Client: The target is an antibiotic biosynthesis monooxygenase: MSQYIAMNRFLVIPENEEAFQKRWLDREVLLKTVPGFVSFQFLKGPEKEGARLYASHTVWDSYDAFVAWTQSEQFRQAHAGAGQGRALTAGPPVFEGFSVLQNVTV

My starting design is this 84-residue minibinder: MSLSEELLKQLQKILKILKAIDEILVKNPKPDKELKKEVRKVVDEFKKVAEKVMKAGTSLDEELIKAYIQIWNLFDEFDDVLND

A model of the two together, with the target as the first chain:
Amino acid sequence: MSQYIAMNRFLVIPENEEAFQKRWLDREVLLKTVPGFVSFQFLKGPEKEGARLYASHTVWDSYDAFVAWTQSEQFRQAHAGAGQGRALTAGPPVFEGFSVLQNVTV
Amino acid sequence: MSLSEELLKQLQKILKILKAIDEILVKNPKPDKELKKEVRKVVDEFKKVAEKVMKAGTSLDEELIKAYIQIWNLFDEFDDVLND
């Protein structure tokens, strides 16, 4: 089974970056107890055309583990109380998923 | 039609409607009564489909899961609008 990477991409206007970063960095991470969770990184990317790209980068042991997470009550709870989308981002987050074809580590 | 094909169709329909509503709200962030009613209807429909997704097991392909997540990415904003 190959690992699976789930990414959500956020576009954030400069006025909202401080609040957006604080909200993400202050949150309680529920993923640590989810079966098959490997790692999480919150990424600050480049600014283009008036908005900065941010991304959540989550590594899962398998696609099936990721799907099980999306079907869980923990997933629904993580999305139900956000109330933070439109006010801070320039639209809804965009999801992309990746199967890992090669993993090289030191 | 299989359950997975039926669920995908339902999710794609819901996603298309929510994207259209989002475009309206970008122009006019304070929705009128009729728009709130439409949002409530679509949110209620999504909640029913979401329960089916949660119980569907491992037969779900990537297209279905992607649509499901995209709706959740939109859904929280609309649920807040309805709770005003």
């Amino acid at each position: 089974m190959s690992q699976y990477i789930a990414m959500n991409r956020f576009l954030v206007i400069p006025e909202n970056e401080e609040a957006f970063q604080k909200r993400w960095l202050d949150r309680e991470v529920l993923l640590k107890t989810v079966p098959g969770f490997v790692s999480f990184q919150f990424l600050k990317g480049p600014e283009k055309e008036g908005a900065r790209l941010y991304a959540s980068h989550t590594v899962w042991d398998s696609y099936d583990a990721f799907v099980a997470w999306t079907q869980s009550e923990q997933f629904r709870q993580a999305h139900a109380g956000a109330g933070q989308g439109r006010a801070l981002t320039a639209g809804p987050p965009v999801f992309e998923g990746f199967s890992v074809l090669q993993n090289v580590t030191v | 039609m299989s359950l997975s094909e039926e669920l995908l169709k339902q999710l794609q329909k819901i996603l298309k409607i929510l994207k259209a509503i989002d475009e309206i709200l970008v122009k006019n962030p304070k929705p009128d009564k009729e728009l709130k009613k439409e949002v409530r209807k679509v949110v209620d429909e999504f909640k029913k489909v979401a329960e089916k997704v949660m119980k569907a097991g491992t037969s779900l392909d990537e297209e279905l899961i992607k649509a499901y997540i995209q709706i959740w990415n939109l859904f929280d904003e609309f649920d807040d609008v309805l709770n005003d």

Where does it sit?

Consultant: Its third helix and preceding loop lie against the target's helical stretch from Tyr63 to His79, strand residues Asn8 and Phe95, and nearby Pro92 and Pro93. All structures and outcomes here are computer predictions, not laboratory measurements.

Client: Binder Asn73 hydrogen-bonds to target Asn8 and the Pro93 backbone; binder Phe78 has no steady contact. Does Asn73Glu + Phe78Leu gain or lose affinity?

Consultant: It loses heavily in the prediction. Glu73 reaches target Asn8 and His79, but the binder's bonds to the backbone of target Pro93 and Phe95 disappear. Glutamate cannot donate a hydrogen bond as asparagine does, which may contribute.

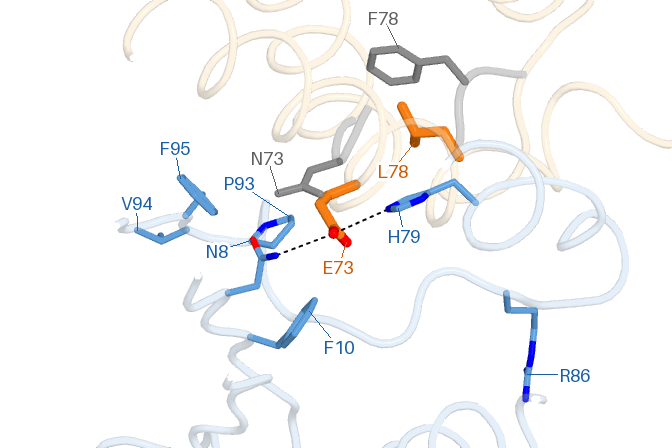
Asn73Glu + Phe78Leu near target Asn8, His79 and Pro93, with old side chains gray, new ones orange and target residues blue. The close-ups each come from a single predicted structure, whose polar contacts are dashed; the description keeps to bonds found in a majority of the models.

Client: Binder Met54 packs against target Gln71 and Arg76, while Leu60 grazes Tyr63 and Gln71. Is Met54Tyr + Leu60Val worth synthesizing?

Consultant: No, predicted binding is much worse. Tyr54 trades target Arg76 for Ser72, and two contacts with Phe95 vanish. A rigid ring may fit less well than flexible methionine.

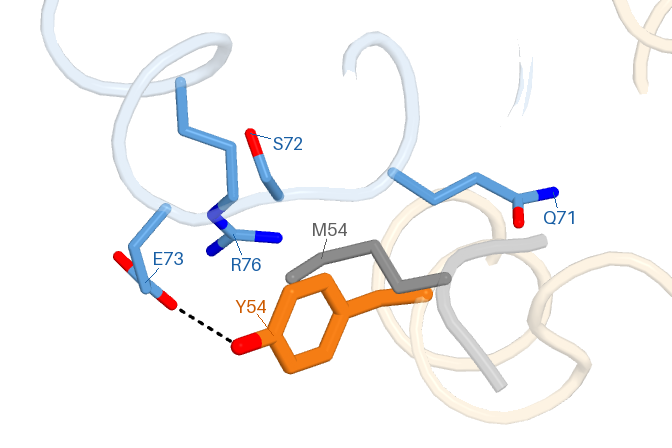
Met54Tyr beside target Gln71, Ser72 and Arg76.

Client: Binder Asp61 bonds through its backbone to target Tyr63, and Ile65 rests on Phe66 and Val67. Would Asp61Arg + Ile65Thr be an upgrade?

Consultant: More of a wash, as modelled. Arg61 keeps the backbone bond. Thr65 gives up target Val67 but hydrogen-bonds to Tyr63, perhaps an even exchange.

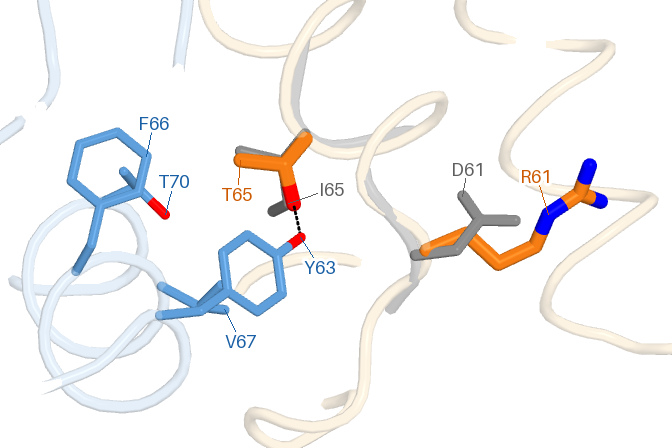
Asp61Arg + Ile65Thr near target Tyr63, Phe66 and Val67.

Client: Binder Lys66 lies against target Phe95, and Met54 against Gln71 and Arg76. Should we expect Met54Lys + Lys66Ser to improve things?

Consultant: No, expect a decline. Both replacements barely reach the target. Serine is probably too short, and lysine may be repelled by target Arg76.

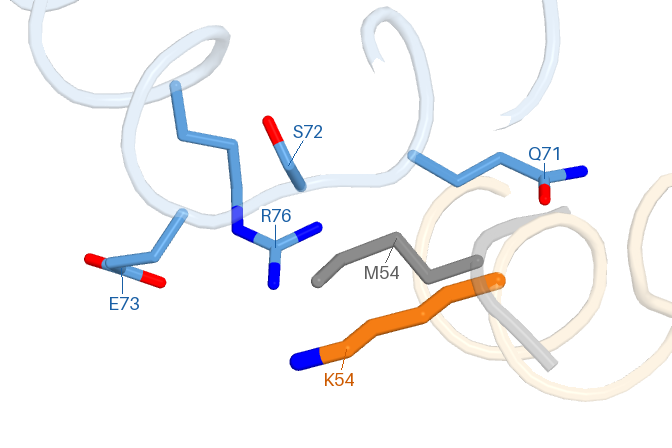
Met54Lys near target Gln71 and Arg76.

Client: Binder Leu60 only brushes target Tyr63 and Gln71, and Asp80 brushes Gly83. What's the likely effect of Leu60His + Asp80Thr?

Consultant: A predicted loss in binding. His60's backbone bonds to target Tyr63 and Thr80 meets Arg86 and Ala87, but the binder shifts, losing backbone bonds to Gln71. That may outweigh the gains.

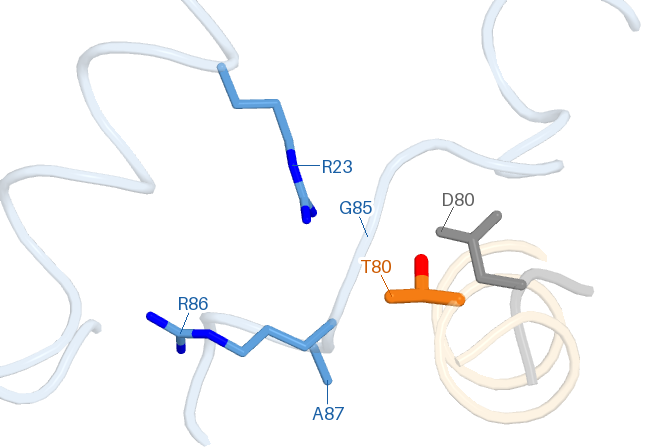
Asp80Thr near target Arg86 and Ala87, with the old binder overlaid on the new pose.

Client: Binder Asp22 hardly reaches target Pro92, and Gln70 bonds to the Phe95 backbone. After Asp22His + Gln70Glu, does binding go down?

Consultant: No, predicted binding goes up, making this the current lead. His22 hydrogen-bonds to target Thr89 and packs on Gly91. Glu70 retains the backbone bond and adds packing on Val94 and Phe95. Either change could be responsible.

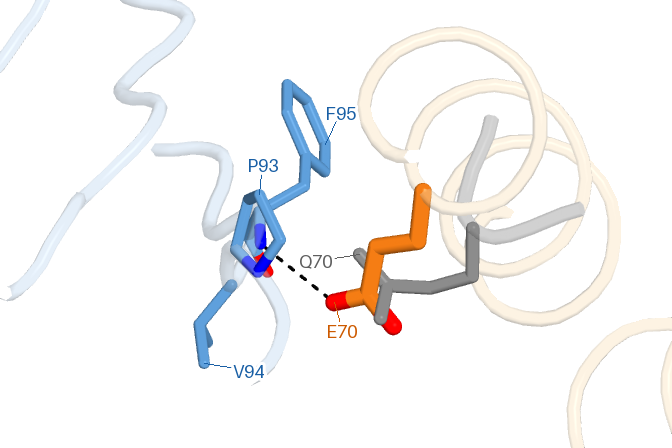
Gln70Glu against target Pro93, Val94 and Phe95.

Client: In that lead, binder Ile69 touches target Phe66 and Phe95; Val81 has no lasting contact. Does Ile69Val + Val81Ile gain or lose affinity?

Consultant: It gains predicted affinity and becomes the current lead, retaining His22 and Glu70. Val69 keeps only target Phe95 and Ile81 makes no steady contact, but binder Thr58 now packs on target Asp64, Val67 and Ala68. The benefit may come indirectly, from how the binder settles.

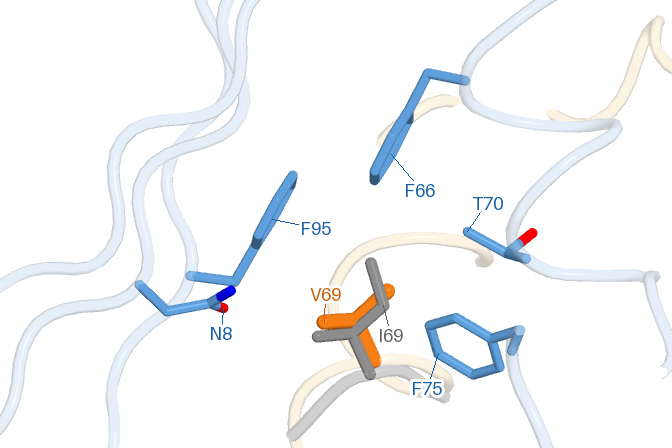
Ile69Val near target Phe66, Thr70 and Phe95.

Client: Binder Glu77 now forms a salt bridge with target Arg23 and hydrogen-bonds along the Ala87–Thr89 loop. Leu60's backbone bonds to target Tyr63. Is Leu60Met + Glu77Lys worth making?

Consultant: No, it is predicted to bind far more weakly. Met60 keeps its bond, but Lys77 only touches target Ala87, and binder Asp76 loses target Arg23 and Arg27. Positive charge plausibly suits these arginines poorly.

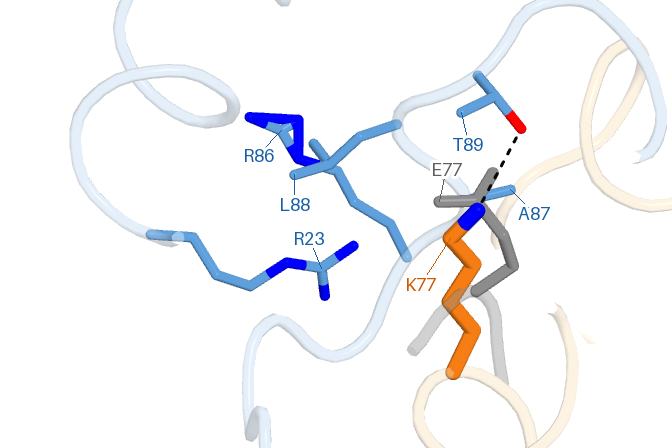
Glu77Lys near target Arg23 and Ala87–Thr89.

Client: Binder Ala56 has a backbone bond to target Gln71. Suppose Ala56Leu + Glu77His alters both it and that glutamate. An upgrade?

Consultant: No, a large predicted downgrade. Leu56 loses contact. His77 still bonds to target Thr89 but lacks the salt bridge and loop backbone bonds, suggesting one polar contact cannot replace the network.

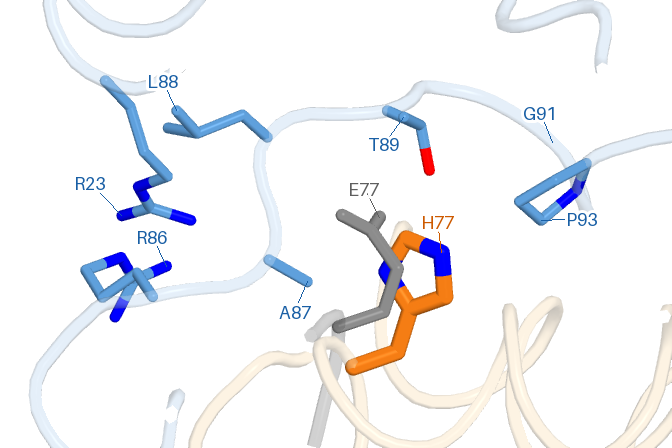
Glu77His near target Arg23, Ala87 and Thr89.

Client: Binder Glu70 holds target Val94 and Phe95, and Glu77 holds Arg23 and the loop. Should Glu70Arg + Glu77Pro improve the binder?

Consultant: No, expect a steep decline. Arg70 keeps its bond to the target backbone without the packing, and Pro77 touches only Ala87. Proline removes the charge and may also distort the helix.

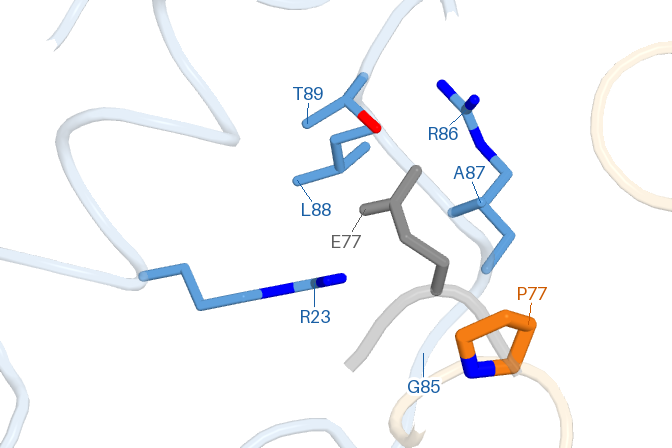
Glu77Pro near target Arg23 and Ala87–Thr89.

Client: Binder Thr58 sits on target Asp64, Val67 and Ala68. What's the likely effect of Thr58Glu + Glu77Phe, again replacing Arg23's partner?

Consultant: A major loss is predicted. Glu58 leaves its patch, possibly repelled by target Asp64. Phe77 rests on Ala87, but its ring cannot reproduce glutamate's hydrogen bonds.

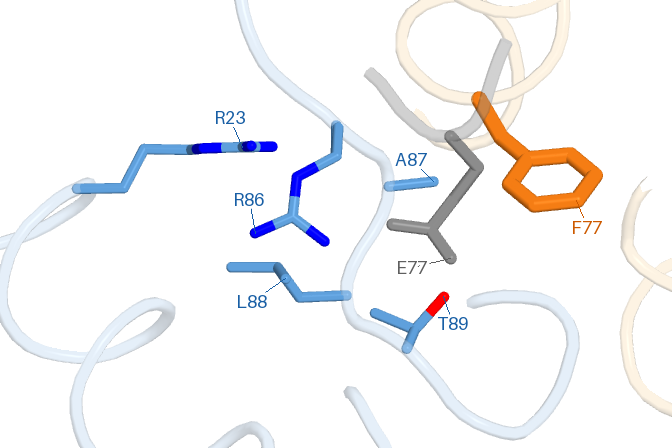
Glu77Phe near target Arg23 and Ala87–Thr89.

Client: Binder Ile65 contacts target Phe66 and Val67; Asn73 bonds to Asn8 and touches Pro93. Does Ile65Val + Asn73Ile lower binding?

Consultant: No, predicted binding stays about level, so the current lead stands. Val65 keeps both partners, and Ile73 packs on target Asn8, Phe10 and Pro93. Hydrophobic contact may compensate for the missing hydrogen bond.

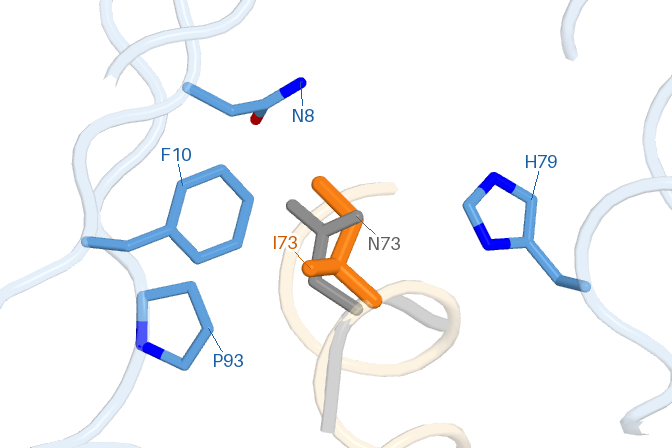
Asn73Ile among target Asn8, Phe10 and Pro93.

Client: Binder Leu25 skims target Ala87, with Asn73 still on Asn8 and Pro93. Does Leu25Phe + Asn73Pro gain or lose?

Consultant: It loses much predicted affinity. Phe25 adds no real contact. Pro73 touches target Phe10 and Pro93, but binder Thr58 loses its packing. A proline kink in the main binding helix could explain that distant effect.

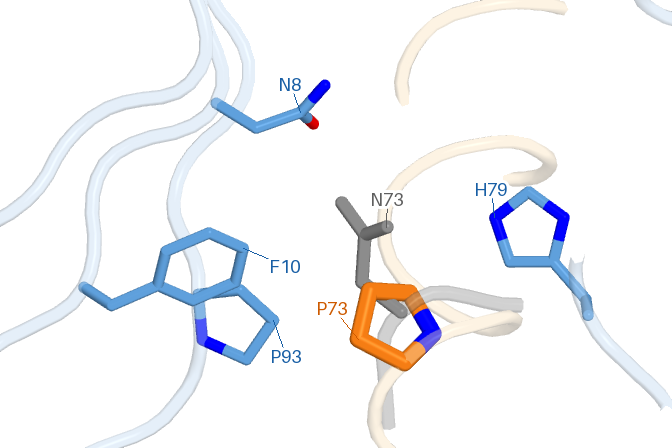
Asn73Pro near target Asn8, Phe10 and Pro93.

Client: Binder Leu74 covers target Pro92 and Pro93, and Leu60's backbone bonds to Tyr63. Is Leu60Lys + Leu74Tyr worth synthesizing?

Consultant: No, its predicted binding is weaker. Lys60 adds a salt bridge to target Asp64, but Tyr74 loses Pro93, and binder Lys19 leaves Pro92. Tyrosine may be too bulky there.

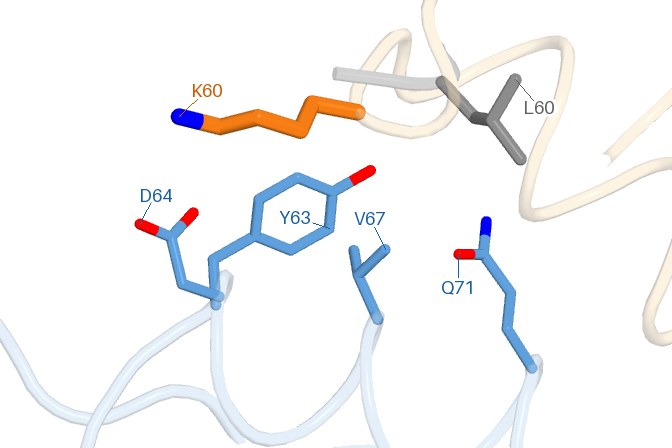
Leu60Lys near target Tyr63 and Asp64.

Client: Binder Lys66 now bonds to target Phe95's backbone as well as packing there; Met54 still spans Gln71 and Arg76. Would Met54Gln + Lys66Leu be an upgrade?

Consultant: No, a predicted downgrade. Leu66 keeps the packing without the bond, and Gln54 scarcely reaches either partner. Methionine's nonpolar chain may be what holds that spot.

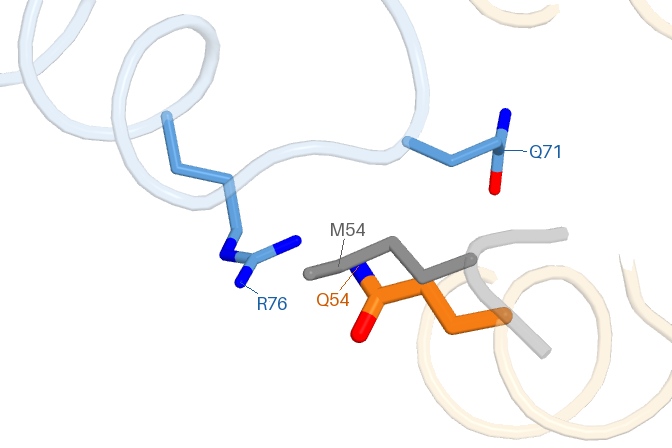
Met54Gln near target Gln71 and Arg76.

Client: Binder Phe78 grazes target Gly85, next to Glu77's network with Arg23 and the loop. Should we expect improvement from Glu77Asp + Phe78Tyr?

Consultant: No, expect a decline. Asp77 keeps the salt bridge but fewer loop bonds, Tyr78 has no steady contact, and binder Asp79 loses bonds to target Ala82, Gln84 and Gly85. Reach seems to matter alongside charge.

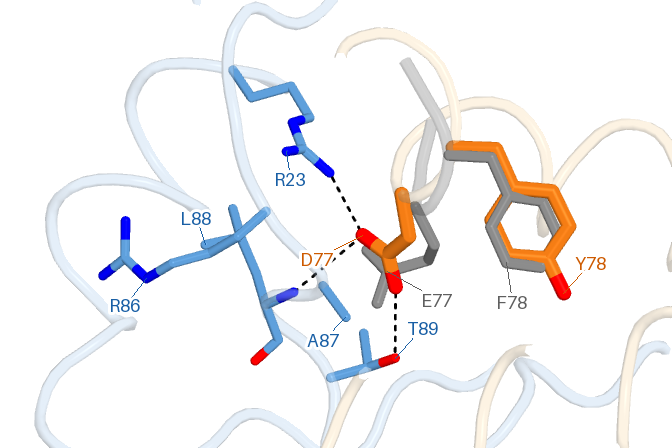
Glu77Asp + Phe78Tyr near target Arg23 and Arg86–Thr89.

Client: Binder Gly57 and Glu62 make backbone bonds to target Gln71 and Tyr63, respectively. What's the likely effect of Gly57Tyr + Glu62Ile?

Consultant: A large loss, as modelled. Ile62 preserves its contacts, while Tyr57 and binder Val53 lose their bonds to target Gln71. The binder's loop may need glycine's flexibility.

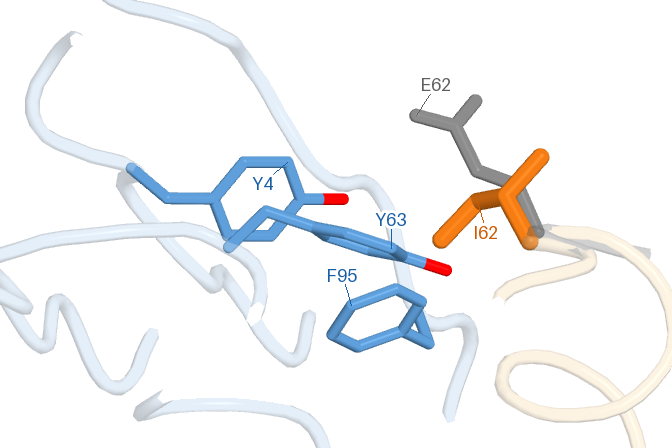
Glu62Ile near target Tyr4, Tyr63 and Phe95.

Client: Binder Asp61's backbone bonds to target Tyr63, and Glu77 grips Arg23 and the loop. After Asp61Phe + Glu77Ala, does binding go down?

Consultant: Yes, it goes down in the prediction. Phe61 loses its bond, and Ala77 barely reaches target Arg86 and Ala87. Alanine presumably leaves the polar site unsatisfied.

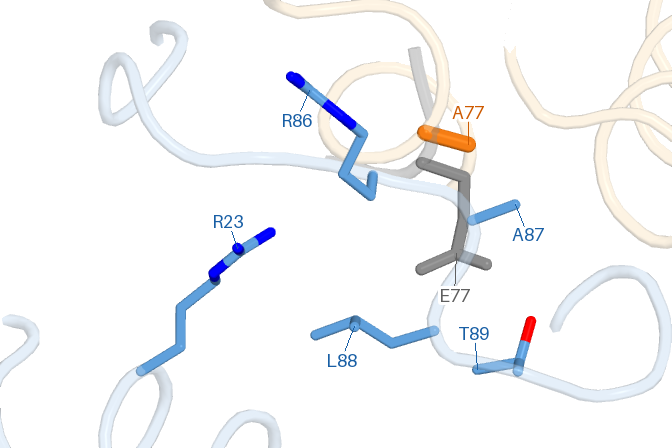
Glu77Ala near target Arg23, Arg86 and Ala87.

Client: Which design is best overall?

Consultant: Asp22His + Gln70Glu + Ile69Val + Val81Ile, predicted to bind far better than the start, with a confidently modelled interface: MSLSEELLKQLQKILKILKAIHEILVKNPKPDKELKKEVRKVVDEFKKVAEKVMKAGTSLDEELIKAYVEIWNLFDEFDDILND

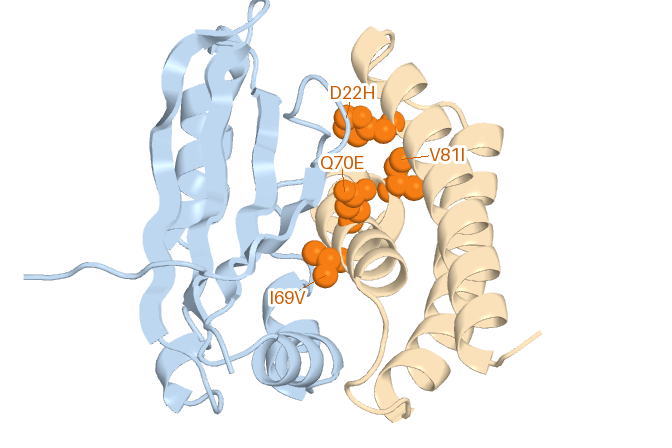
The final complex, with the target pale blue, the binder pale orange and changed side chains as orange spheres.

Client: What does this target want from a binder?

Consultant: The predictions favor glutamate at binder position 77, long enough to link target Arg23 with Ala87–Thr89. Binder Asp76 meets target Arg23 and Arg27, while Asp79 and Asp80 hold the Gly81–Arg86 loop.

Along the target's Thr89–Phe95 stretch, they favor binder His22, Lys66 and Glu70 for hydrogen bonds plus packing, and aliphatic Val69 and Leu74. Against the target's helical stretch, the favored design keeps binder Met54, Trp72 and a compact Gly57–Thr58 loop. Binder position 65 appears to tolerate valine or threonine, and 73 isoleucine.

The predictions discourage replacing binder Glu77 or Met54, putting proline in the binding helix, or enlarging loop positions 56 to 58. Since every mutant carries two changes, these single-position preferences remain inferences.